# Fitting a helical minibinder to an ATP-grasp domain-containing protein

The target, an ATP-grasp domain-containing protein from Hyphomicrobiales, offers a chemically mixed site. Aromatic rings and prolines lie among hydroxyls and charges, spread over helices, strands and loops. A binder must cover the greasy parts while compensating any polar group it takes away from water.

Target sequence: MAQSDFVRYSGGMTQDQDIPNNVKRAVEKVLRDRLGPAGFSGADIRADRDVDGDPILLVDVNYNFVDRPISSKITFGLPTEVRKALISLGESRFPQIRHHFNEQQKIAS

Starting binder, a 65-residue design with two helices: MSARTLELAFYENELERAEAWINLYEAQLKHPEKLSPEEVAEVQDDLKDTKIRYDFYYAEAKKLQ

Structure prediction before any mutation:
């Protein structure tokens, strides 16, 4: 495996470690299944640490503009469902999910 | 991860989610003319519920910190 793309200078950080492709696909599937009606466009998933230094998966969810209001109820239980999928693959890192709405959504719904 | 740490992580996820949706709803309500009356009512209800959830999770998270 070519190591240069994943061994770029980190300065002692561990958040640049590889996340297995099957883990990324499983997270993306849960997100698309649940958030598709809200305009889910994709997620950026990377290793990180929380404020206590515990390893996490940072999941940045991106949305397309939709020409109607979106209910937050579509996201209820989402971290639990993502974590269940991760555990089933042997991934113990906790998913911290952040939501990034399209800027047009804030100005014109 | 301990049970306390896991519980706090879920509350912090809920706080992040609630804050993102509150900001969205408040921005949309600055221009209610772009929504139908039914849509305005839905956003207002969701905003109210989301603020209640934020306050609950904030208080629960603070107990664990």

All structures and changes in binding here are predictions, not measurements. Every substitution is in the binder, and each round is compared with the reference, the best design so far.

## Round 1: N13S

Problem: What does N13S, a smaller polar residue in the first helix, do?

Solution: It scores far below the reference. N13 rests against target P79 and Q96 and hydrogen-bonds to the backbone of target P95 and I97. The variant cannot be placed reliably, probably because serine is too short to bridge those backbone groups.

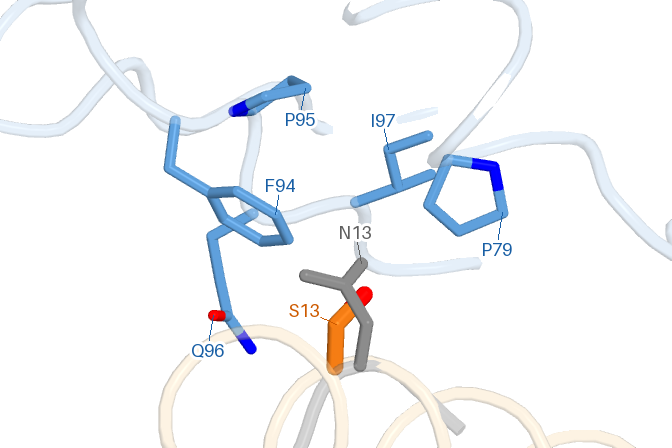
Close-up of N13S with target P79 and P95 to I97, showing the old side chain in gray, the new in orange and target residues in blue. Here and below, any dashes link polar atoms that lie close in one sampled model; only those that persist from model to model count as bonds in the text.

## Round 2: N13Q

Problem: How does N13Q, which keeps the amide, compare?

Solution: This also scores far below the reference, with no dependable placement. Glutamine's extra methylene presumably puts the amide out of register with the target backbone.

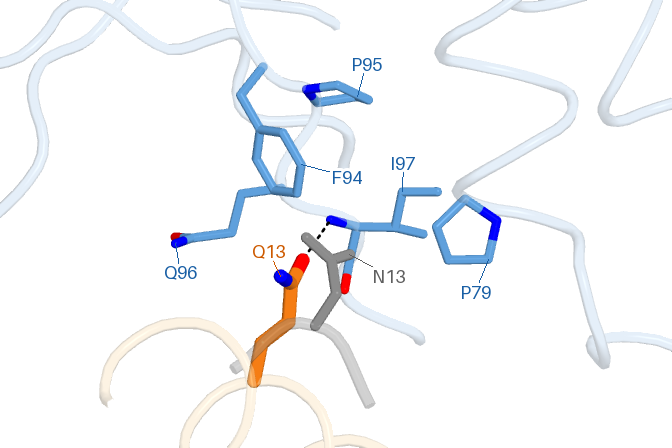
N13Q beside target P79, P95, Q96 and I97.

## Round 3: E16D

Problem: What follows from E16D, a shorter acid in the first helix?

Solution: The variant scores level with the reference, which stays. Packing against target R98 gives way to a hydrogen bond with target Q96, apparently an even trade.

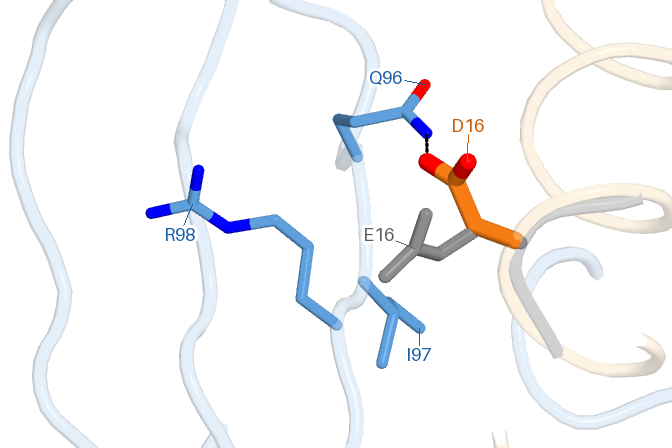
E16D with target Q96, I97 and R98.

## Round 4: E39Q + D46E

Problem: How does the second helix respond to E39Q + D46E?

Solution: The pair scores above the reference and replaces it. Q39 lies against target P69, as the glutamate did. D46 only grazed target S71 and K73, whereas the longer E46 hydrogen-bonds to target S71 and S72. Binder W21 also gains contacts with target I74 and T75. Extra reach at 46 is a plausible cause, though this round cannot separate the substitutions.

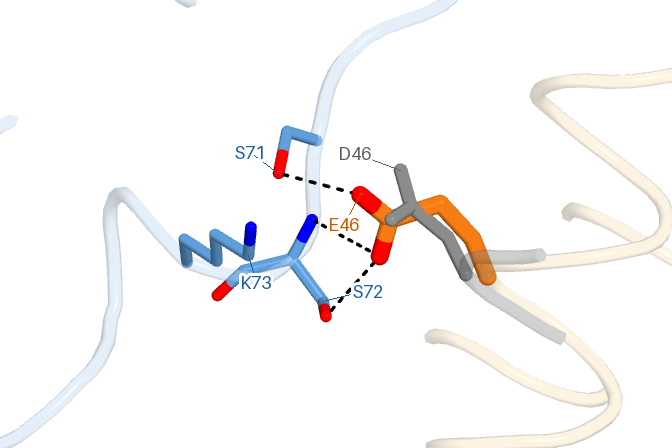
D46E with target S71, S72 and K73.

## Round 5: N13L + E46W

Problem: What happens when N13L + E46W makes two polar positions hydrophobic?

Solution: The design scores far below the reference and has no trustworthy binding geometry. Leucine cannot supply N13's hydrogen bonds, and tryptophan lacks the carboxylate that engaged the target serines. Either loss could be responsible.

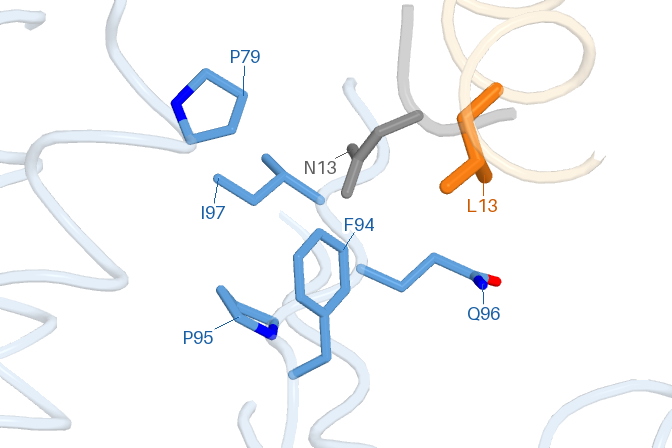
N13L with target P79 and F94 to I97.

## Round 6: W21F

Problem: What is the effect of W21F, a smaller ring midway along the first helix?

Solution: It scores above the reference and is carried forward. Tryptophan touched target I70, S71, S72, I74, T75 and F101 and hydrogen-bonded to T75. Phenylalanine keeps only the packing on S72, T75 and F101. The lost contacts do not explain the gain, but the indole may have been crowded.

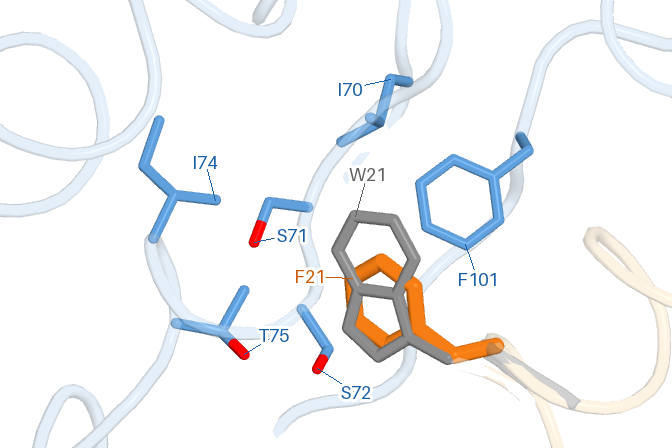
W21F among target I70, S71, S72, I74, T75 and F101.

## Round 7: Q28N + E46D

Problem: Where does Q28N + E46D, shortening a side chain on each helix, leave the design?

Solution: It scores about even, so the reference is unchanged. N28 preserves the hydrogen bond to the backbone of target Q105. D46 gives up the bonds to target S71 and S72 and a salt bridge with target K73. The contacts do not show why this goes unpenalized.

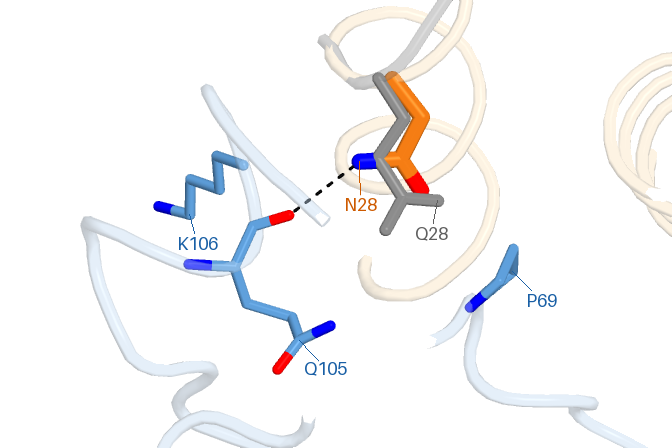
Q28N near target P69, Q105 and K106.

## Round 8: A20L + Y25H

Problem: How does the first helix take A20L + Y25H?

Solution: The result scores far below the reference, and its position on the target is uncertain. A20 sat at the edge of target H99 and F101, where leucine may not fit. Y25 hydrogen-bonded to the backbone of target I70 and S72, which the shorter histidine may not reach.

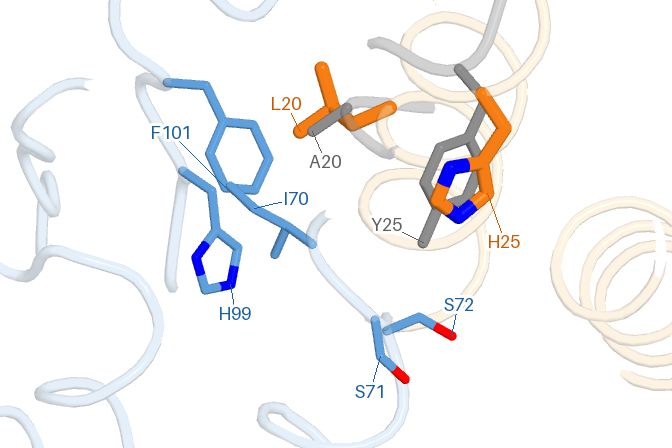
A20L + Y25H with target I70, S72, H99 and F101.

## Round 9: K34R + E46D

Problem: What comes of K34R in the connecting loop, together with E46D?

Solution: The pair scores on a par with the reference and is not kept. Position 34 trades packing on target A108 for a hydrogen bond to the backbone of target I107, while D46 merely brushes the target serines. Binder L6 and F10 gain packing and binder R17 loses some, so the changes may offset each other.

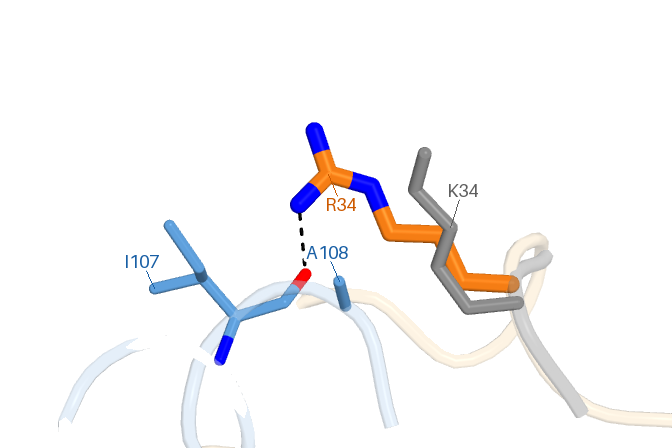
K34R beside target I107 and A108.

## Round 10: A9K + F21L

Problem: How does A9K + F21L, adding a charge and removing a ring, fare?

Solution: It scores above the reference and takes its place. K9 keeps alanine's contact with target F94 and adds salt bridges to target D50 and D54, suiting a residue with a greasy stem and a charged tip. L21 still packs against target S72 and F101, though no longer T75. Binder R17 gains a hydrogen bond to the backbone of target S72, while binder L24 and A27 lose contact with target K106. Neither substitution is tested alone, so the credit is shared.

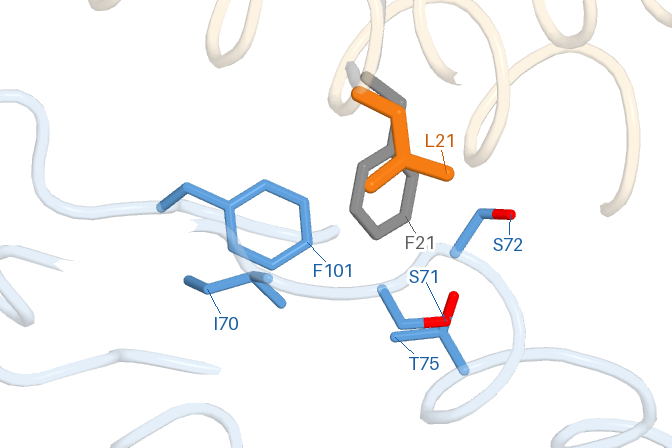
F21L with target S72, T75 and F101.

## Round 11: L21M + L24I

Problem: What do the conservative swaps L21M + L24I produce?

Solution: They score far below the reference, leaving no credible pose. Both leucines leaned on target F101, with L24 also covering target I70. Isoleucine branches nearer the backbone and may fit poorly there, though methionine could contribute.

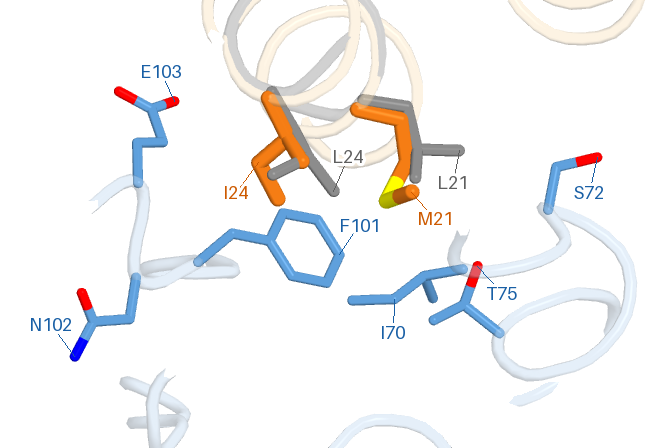
L21M + L24I laid onto the reference's pose, with target I70, S72 and F101.

## Round 12: L21M + Y25F

Problem: What if L21M is paired with Y25F instead?

Solution: This design scores below the reference. M21 retains leucine's packing, but F25, lacking a hydroxyl, loses the hydrogen bonds to the backbone of target I70 and S72. Binder R17 also loses its bond to target S72. The missing hydroxyl is the likelier cause.

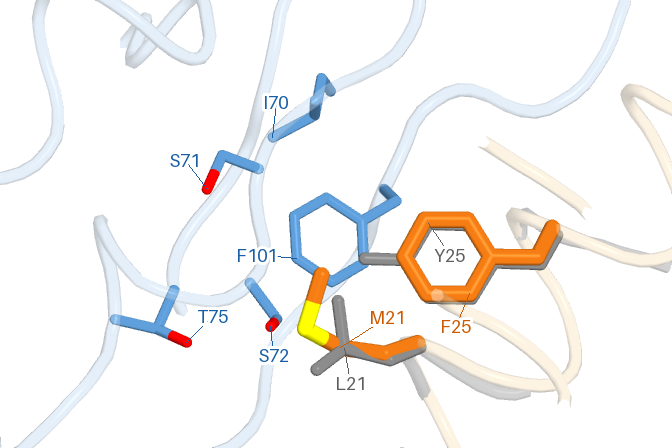
L21M + Y25F with target I70, S72 and F101.

## Round 13: K34A

Problem: What does trimming the loop with K34A change?

Solution: It scores much the same as the reference, which stands. Lysine only skimmed target D67, Q104 and K106, and alanine makes no lasting contact, so little seems to be at stake.

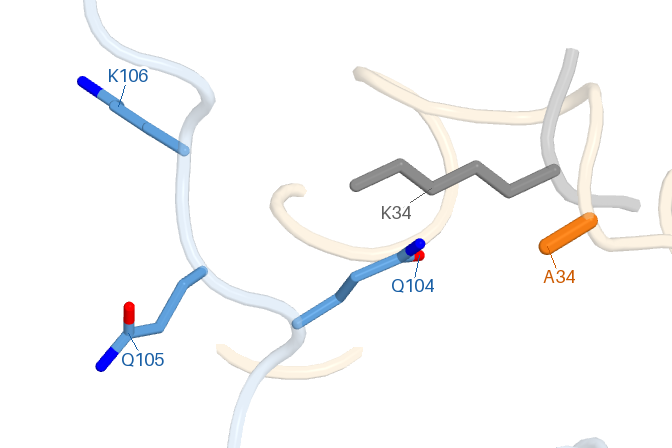
K34A near target Q104, Q105 and K106.

## Round 14: F10T + N13S

Problem: How do the two small hydroxyl residues of F10T + N13S perform?

Solution: They score far below the reference. F10 spanned target P79, T80 and F94, whereas threonine hardly reaches F94. S13 still touches target P79 but makes none of asparagine's hydrogen bonds. Since N13S was costly alone, the share due to F10T is unknown.

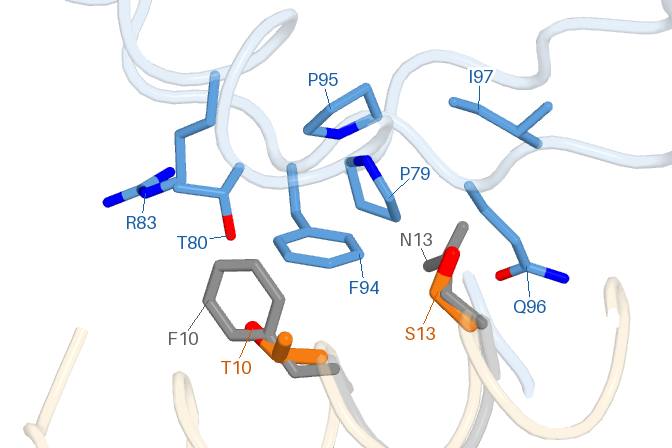
F10T + N13S with target P79, T80, F94, P95 and I97.

## Round 15: F10V + R17F

Problem: What results from F10V + R17F, which relocates an aromatic ring along the first helix?

Solution: The variant scores far below the reference. V10 keeps only target F94. F17 packs on target L35, T75, L78 and H99 but cannot reproduce arginine's hydrogen bonds to target T75 and the S72 backbone. Binder K9 also loses its bridge to target D54. New contacts from binder E14 to target G77 and P79 apparently do not compensate.

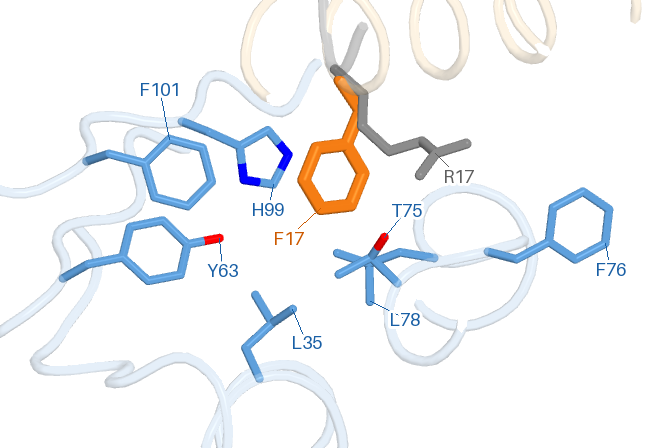
R17F with target L35, T75, F76, L78 and H99.

## Round 16: L21A + Q39W

Problem: How does L21A + Q39W, shrinking one side chain and enlarging another, turn out?

Solution: It scores far below the reference. The binder adopts another pose, in which neither new residue holds a steady contact. Removing leucine from target S72 and F101, or forcing an indole against target P69, could each unseat it.

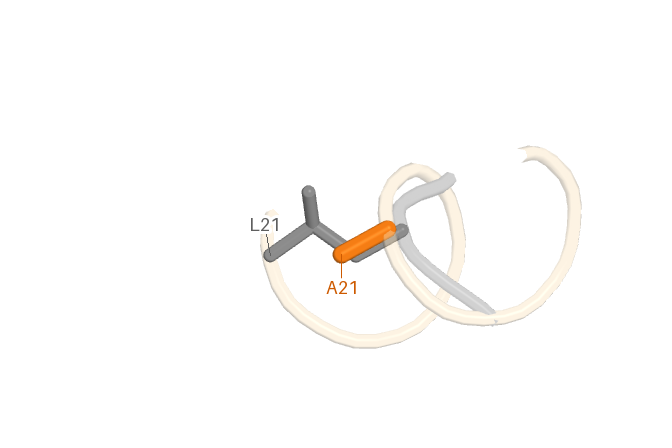
L21A, with the reference binder laid onto the variant's pose and no target residues drawn.

## Round 17: H31Q + K34E

Problem: What does H31Q + K34E do in the loop?

Solution: The pair scores below the reference. H31 had no stable contact, and Q31 only grazes target Q105. E34 lies marginally against target D67, so repulsion between the acids is possible, but such faint contacts settle little.

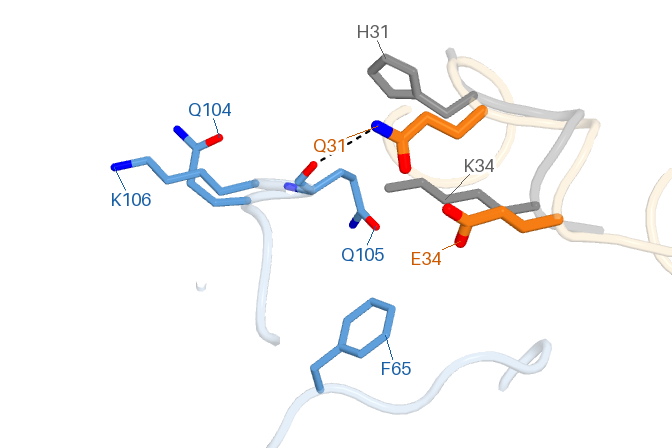
H31Q + K34E near target F65, Q104, Q105 and K106.

## Round 18: L24V + E46D

Problem: What happens when L24V + E46D removes a carbon at each position?

Solution: The design scores far below the reference and cannot be docked with confidence. Valine may fall short of target I70 and F101, and aspartate of the target serines. As in round 11, a large drop accompanies a β-branched residue at 24, again with a second substitution present.

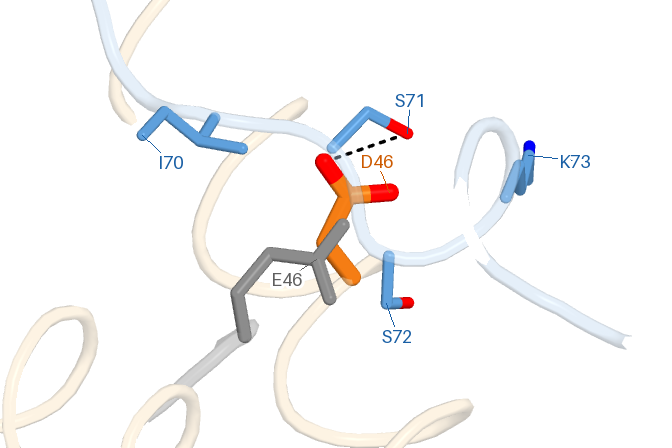
E46D with target I70, S71, S72 and K73.

## Round 19: E46D

Problem: What does E46D do by itself?

Solution: It scores below the reference. Glutamate hydrogen-bonds to target S71 and S72, including the S72 backbone, while aspartate only brushes them. This supports a role for reach, although the even results of rounds 7 and 9 suggest that the cost depends on context. The drop is smaller than in round 18, implicating L24V there.

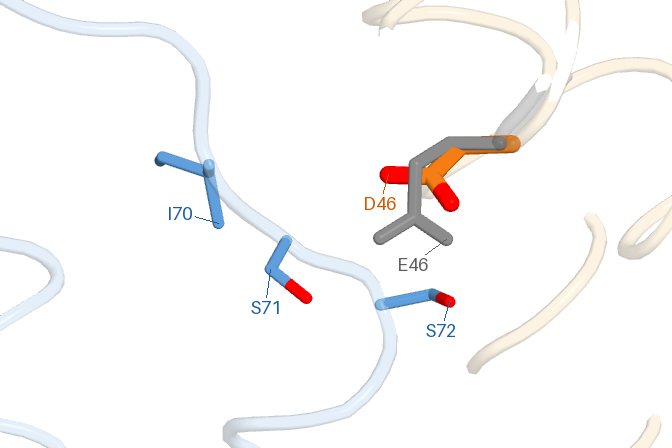
E46D beside target I70, S71 and S72.

## The resulting design

The best design is that of round 10, differing from the start by A9K + W21L + E39Q + D46E. It scores far above the starting binder, and its interface is predicted with confidence.

Final sequence: MSARTLELKFYENELERAEALINLYEAQLKHPEKLSPEQVAEVQDELKDTKIRYDFYYAEAKKLQ

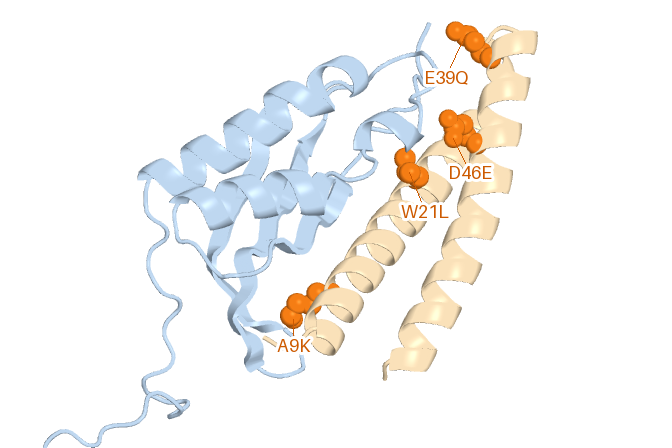
The whole final complex, with the target pale blue, the binder pale orange and side chains that differ from the start as orange spheres.

## What this target wants

The predictions favor precisely sized polar side chains. The clearest case is binder N13, whose amide meets the backbone of target P95 and I97; both serine and glutamine score far below it. Binder E46 has the length to reach target S71 and S72. Paired substitutions also point to keeping Y25 for the backbone of target I70 and S72, and R17 for target S72 and T75.

Among the nonpolar positions, the predictions favor F10 over target P79, T80 and F94, a small residue at 20, a medium-sized hydrophobe at 21, and L24 against target I70 and F101. Binder K9, facing target D50 and D54, belongs to the best combination. Binder positions 16, 28 and 34 appear more tolerant.

The changes to avoid are replacing N13 and shortening E46. On the weaker evidence of pairs, the predictions also disfavor β-branched residues at 10 or 24, removing the hydrogen-bonding groups at 17 or 25, alanine at 21, and tryptophan at 39 or 46.